User: The target is a DsrE family protein from a Nitrospirota bacterium: MAAYLILISSAPDTKNFNRVFYTAGSLREDKNDVSLFFIQDGVRAAIDSDWPTKRELDKLINSGVKCYALDEDLRLRGFEKSILLSEIIPAGYNELVELMAAEGVSTLGAF

The starting binder is a nanobody: QVQLQESGGGLVQPGGSLRLSCAASGTTIRINILGWYRQAPGKERELVASIFPSGSTNYAESVEGRFTISRDNVKNTLYLQMNSLKPEDTAMYYCRDYDTKSWGQGTQVTVSS

Computed backbone of the complex, before any changes:
């Protein structure tokens, strides 16, 4: 049983973004801890609930997956933290580094 | 059963201060990611502030410099110190525990002359 941090840099409903559901789903089926960290264009998943495969993300969240969005990339794209979906955790580079460096954590990505 | 109970809201004049409290039971907040949200009538619930176990904080741009999120691990209580209050801060304020996906029932803050 291991811990994984999956970095997601592509926008929702792109080919690379959608590969996350297979990877994270398989890891969760094997009872691993999984976190998703949205960076770059991936932060759009943190503010928009109106995209076809949002349901698949919600299934992961309901299974215990924590989702983060990088503050810097939200800011660079003009998104205020106040509009983040309530299931998404705002985080900075310090938190990203701490998550990546945590004992037993493997980082995958970026998708 | 996790329970979050907010208190400390009330009526205050512009420029005033309030301290909100969120008492937690059924969970130990020391290792959890916590936040405050608010919702004004007719508007969507919005993030106000969040705090990590490390003590790192995030603030909505509209409150940065005026509000301070903190926690007391001994009392198992989350706080929001609100200074220089403005009429636009009027809202129901909610405590959020991201790890347990729990919400409190809310405490009303009204800023009016």
């Amino acid at each position: 049983m291991a811990a994984y941090l999956i970095l997601i840099s592509s926008a929702p409903d792109t080919k690379n973004f959608n590969r996350v559901f297979y990877t994270a789903g398989s890891l969760r089926e094997d009872k691993n801890d999984v976190s998703l960290f949205f960076i770059q264009d991936g932060v759009r998943a943190a503010i928009d609930s109106d995209w076809p495969t949002k349901r698949e993300l919600d299934k992961l969240i309901n299974s215990g997956v924590k989702c983060y969005a990088l503050d810097e990339d939200l800011r660079l794209r003009g998104f205020e933290k106040s509009i983040l979906l309530s299931e998404i955790i705002p985080a900075g580079y310090n938190e990203l580094v701490e998550l990546m460096a945590a004992e037993g954590v493997s980082t995958l990505g970026a998708f | 059963q996790v329970q979050l109970q907010e208190s400390g809201g009330g009526l205050v004049q512009p420029g005033g201060s309030l301290r909100l409290s969120c008492a937690a039971s059924g969970t130990t907040i020391r290792i959890n990611i916590l936040g405050w949200y608010r919702q004004a009538p007719g508007k969507e619930r919005e993030l106000v502030a969040s705090i990590f176990p490390s003590g790192s904080t995030n603030y909505a741009e509209s409150v940065e410099g005026r509000f301070t999120i903190s926690r007391d691990n001994v009392k198992n209580t989350l706080y929001l110190q609100m200074n220089s209050l403005k009429p636009e801060d009027t809202a129901m304020y909610y405590c959020r525990d991201y790890d347990t996906k729990s919400w409190g029932q809310g405490t009303q803050v009204t800023v009016s002359s």

Where do they meet?

Model: All structures and binding effects here are computed, and none is measured. Numbering runs sequentially along each chain, not by an antibody scheme.

The site centres on the target's Y68, I89, P90 and A91, a largely nonpolar strand surface with K66, K81 and E95 around it. The nanobody's I33, F52 and Y98 converge on I89, while its L47 and N58 lie against K81 and P90. Binder D99 forms a salt bridge with target K66, and binder S56 hydrogen-bonds to target E95. This design is our first reference.

User: What does Y98→V do in the binder's CDR3?

Model: It is predicted to impair binding severely. Y98 rests on the target's I89, and with valine no reliable complex emerges. The shorter side chain probably cannot cover that hydrophobic spot.

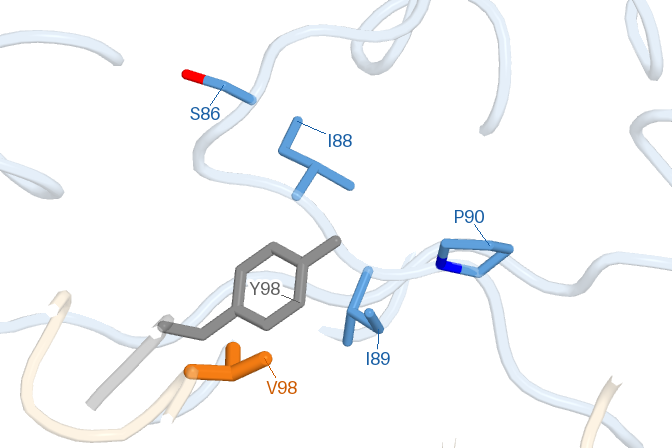
Y98→V near target S86, I88, I89 and P90, with the old side chain gray, the new one orange and target residues blue. Throughout, dashed lines are the polar contacts of just the one model drawn; only those that persist from model to model count as bonds in the text.

User: And S50→V in CDR2?

Model: Predicted binding is essentially unchanged. Serine only grazes the target's P90, whereas valine sits against it. However, binder L47 and N58 lose contact with target K81 as other contacts shift, which may offset the gain. The reference stays.

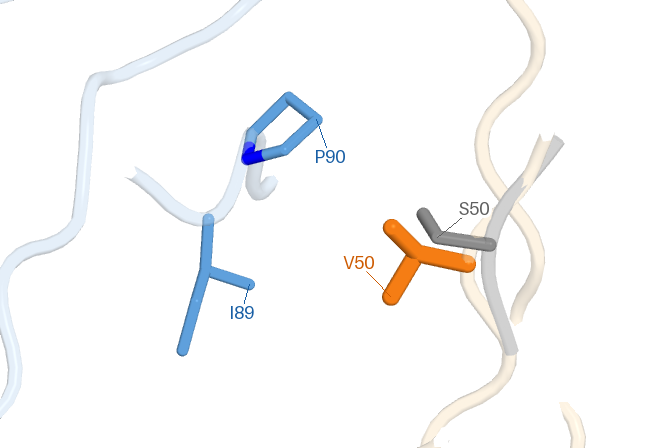
S50→V beside target I89 and P90.

User: What about R96→Y in CDR3?

Model: The variant is predicted to impair binding sharply. R96 only brushes the target's S86 and E87, yet tyrosine leaves no dependable pose. Such faint contacts don't explain the loss.

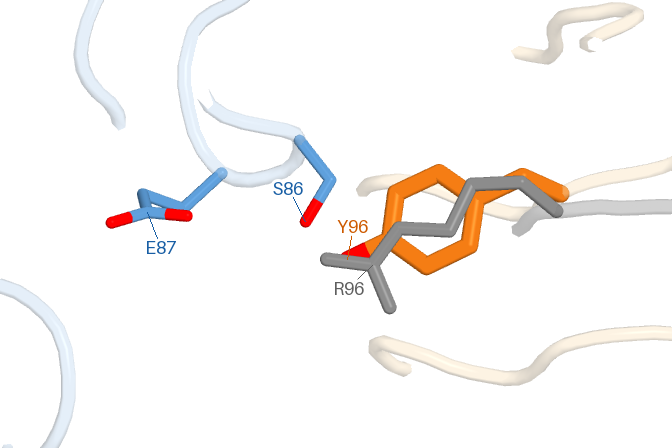
R96→Y with target S86 and E87.

User: How does F52→S in CDR2 fare?

Model: It is expected to impair binding greatly. The phenylalanine spans the target's Y68, I89, A91 and E95, and with serine the model finds no convincing arrangement. A small polar group presumably leaves that surface uncovered.

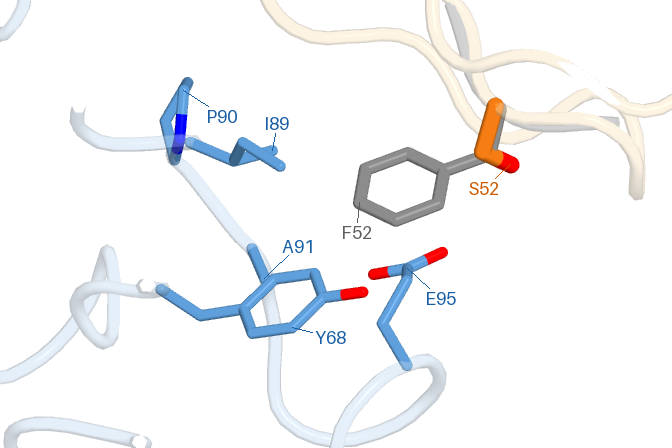
F52→S laid onto the reference pose, near target Y68, I89, A91 and E95.

User: What happens with S50→F?

Model: This mutation is predicted to impair binding heavily. Serine's light touch on target P90 gives way to an uncertain pose. Since valine is tolerated, the likely difficulty is the ring's bulk.

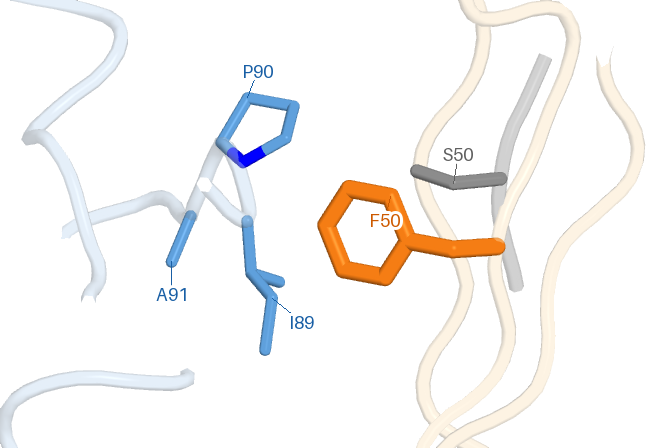
S50→F beside target I89, P90 and A91.

User: And N58→E in CDR2?

Model: Glutamate is predicted to impair binding by a wide margin. N58 lies against the target's K81 and P90, but the variant has no trustworthy pose. A negative charge may sit poorly near the target's acidic D71 and E95.

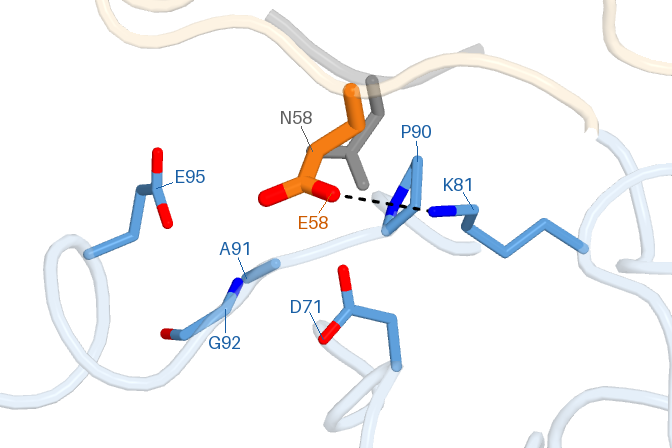
N58→E among target D71, K81, P90 and E95.

User: What does F52→Y do?

Model: It is predicted to impair binding drastically. Only a hydroxyl is added to the ring that covers target Y68, I89, A91 and E95, yet no credible complex forms. The spot may lack room or a partner for that polar tip.

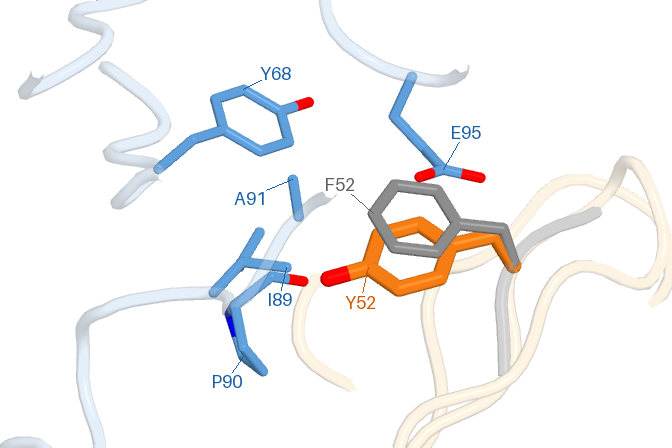
F52→Y laid onto the reference pose, near target Y68, I89, A91 and E95.

User: How about N58→W?

Model: Tryptophan is predicted to improve binding, and this variant becomes the reference. Where asparagine meets target K81 and P90, tryptophan lies against D71, L84 and P90 and hydrogen-bonds to D71. The indole plausibly suits this mixed patch by pairing a broad nonpolar face with an NH donor. Among other shifts, binder R96 gains a hydrogen bond to the backbone of target S86.

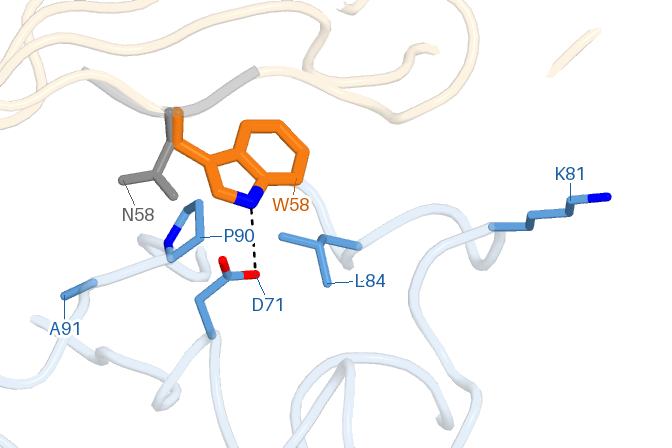
N58→W among target D71, K81, L84 and P90.

User: With W58 in place, what does F52→I do?

Model: It is predicted to impair binding strongly. The ring's contacts around target I89 and A91 give way to an unsettled pose. Isoleucine is hydrophobic too, so phenylalanine's flat shape and reach seem to matter.

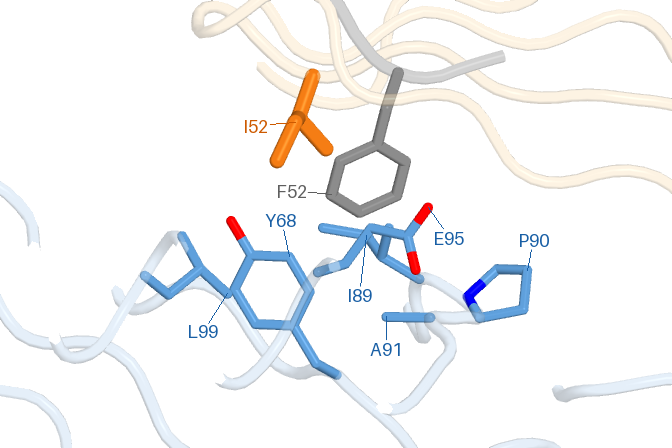
F52→I near target Y68, I89, A91 and E95.

User: And F52→H/D99→L?

Model: Together they are predicted to impair binding severely, leaving no reliable pose. Histidine puts a smaller, more polar ring at the nonpolar patch, and leucine in CDR3 cannot keep D99's salt bridge to target K66. Either mutation could be responsible.

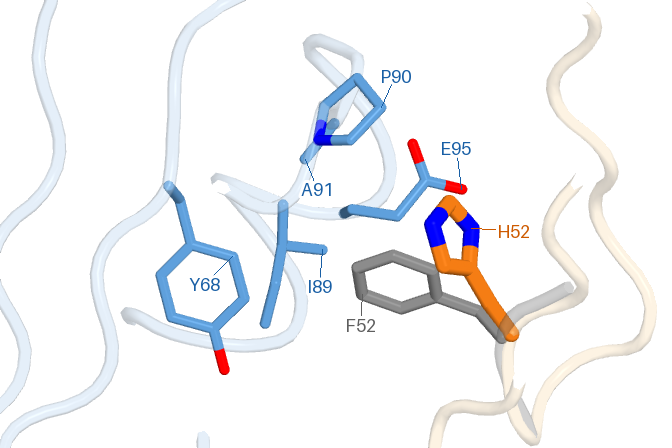
F52→H laid onto the reference pose, near target Y68, I89, A91 and E95.

User: What about I33→D/S56→G, in CDR1 and CDR2?

Model: The pair is predicted to improve binding and joins W58 in the reference. I33 offers only nonpolar contact with target Y68 and I89. Aspartate still touches both, and adds a salt bridge to K66 and a hydrogen bond to Y68. Glycine gives up S56's hydrogen bond to target E95; binder F52 also loses Y68, and R96 its bond to S86. The new polar contacts are a plausible cause, but this variant cannot separate the two mutations.

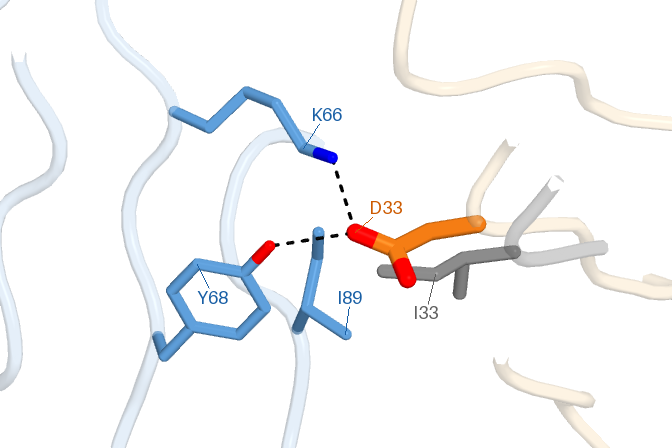
I33→D beside target K66, Y68 and I89.

User: What if D33→S follows?

Model: That is predicted to impair binding, so D33 stays. Serine makes no lasting target contact, losing aspartate's hold on K66, Y68 and I89, although binder R96 regains its bond to S86. This suggests that aspartate's charge and reach count here, but leaves the contribution of G56 open.

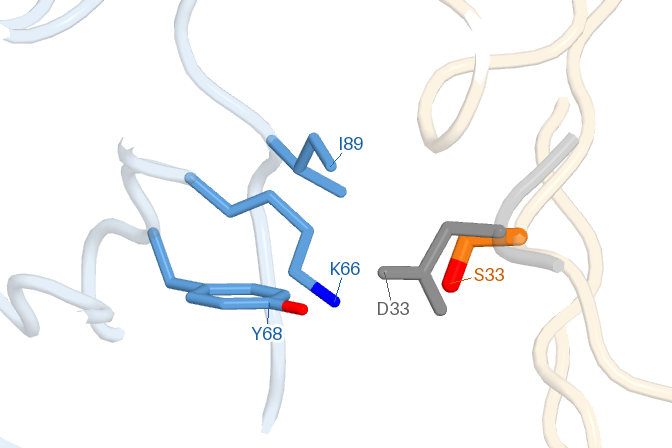
D33→S beside target K66, Y68 and I89.

User: How does W58→H/R96→Q fare?

Model: The combination is predicted to impair binding greatly. Histidine still touches target D71 and P90 but lacks tryptophan's hydrogen bond to D71. Glutamine, like arginine, only skims target S86. The lost bond may matter, though an effect at 96 cannot be excluded.

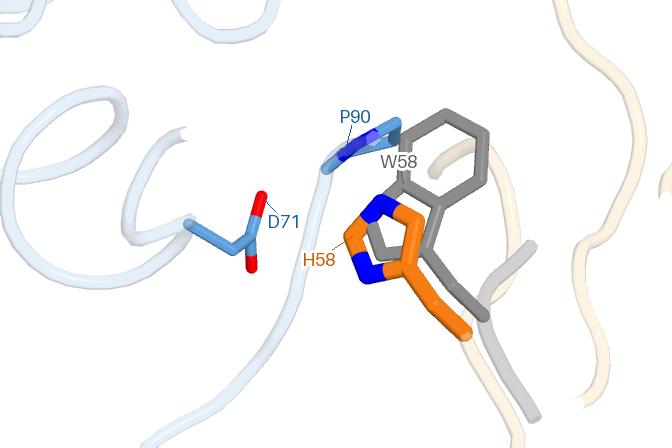
W58→H with target D71 and P90.

User: And W58→V/Y98→D?

Model: These are expected to impair binding sharply. The nanobody adopts a different pose, in which neither new residue holds steady contact with the target. Both aromatic contacts disappear, W58 with target D71 and P90 and Y98 with I89, so neither mutation can be singled out.

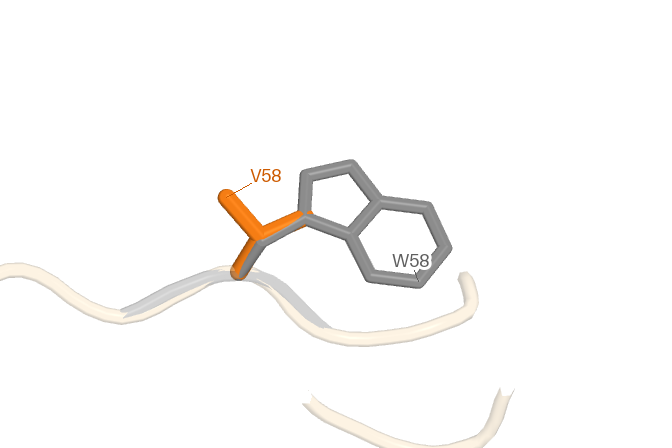
W58→V with the old binder laid onto the new pose, where no target residue is close enough to draw.

User: What does F52→I/W58→F do?

Model: It is predicted to impair binding heavily. Isoleucine keeps contact with target E95 but loses I89 and A91. Phenylalanine at 58 still meets target D71 and P90, but has no donor for the hydrogen bond. F52→I is already damaging alone, so the cost of W58→F remains unclear.

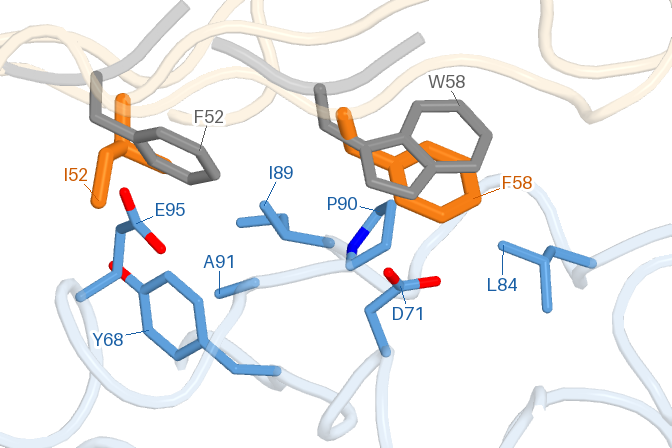
F52→I/W58→F near target D71, I89, P90, A91 and E95.

User: What about S50→V on the current reference?

Model: Here it is predicted to improve binding, and it is carried forward. Serine has no steady target contact, while valine settles against P90, probably filling a small nonpolar gap. Binder D33 packs less against target Y68 but keeps the hydrogen bond. The same mutation is neutral in the starting design, so its value appears to depend on the surrounding residues.

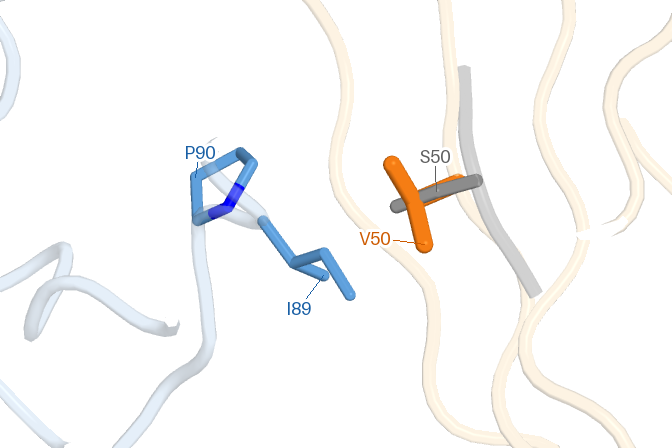
S50→V beside target I89 and P90.

User: Which design is best overall?

Model: The one carrying I33→D/S50→V/S56→G/N58→W. It is predicted to improve binding greatly over the start, and its interface is modelled with confidence.

Its sequence is: QVQLQESGGGLVQPGGSLRLSCAASGTTIRINDLGWYRQAPGKERELVAVIFPSGGTWYAESVEGRFTISRDNVKNTLYLQMNSLKPEDTAMYYCRDYDTKSWGQGTQVTVSS

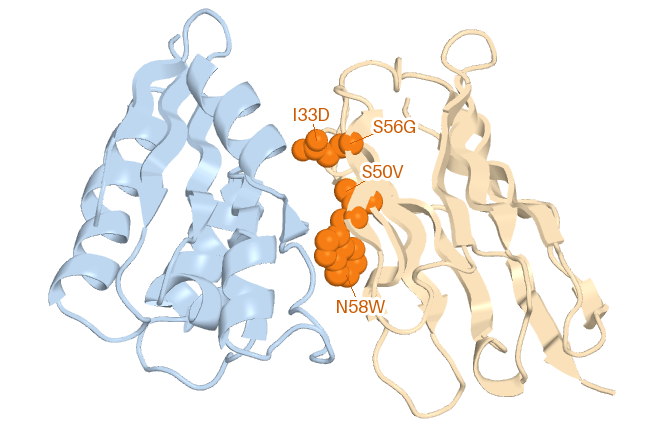
The final complex, with the target pale blue, the binder pale orange and side chains that differ from the start as orange spheres.

User: So what does this target want from a binder?

Model: The predictions favor close-fitting nonpolar cover of the target's I89, P90 and A91. Binder F52 and Y98 cover I89, with F52 extending to A91 and E95, while L47, V50 and W58 surround P90. Position 52 prefers phenylalanine over every replacement tried, 98 prefers tyrosine over valine, and 50 suits a small hydrophobic side chain.

At the edges, they favor matched polar partners: tryptophan at 58 to hydrogen-bond with target D71, and aspartate at 33 to engage K66 and Y68. Binder D99 also pairs with K66, and framework E64 with target R75, though neither is tested alone. Glycine at 56 is compatible with this interface.

They argue against a bulky ring at 50, glutamate at 58, serine at 33, and shrinking or adding polarity to F52. R96 is also best kept, although its contacts do not show why.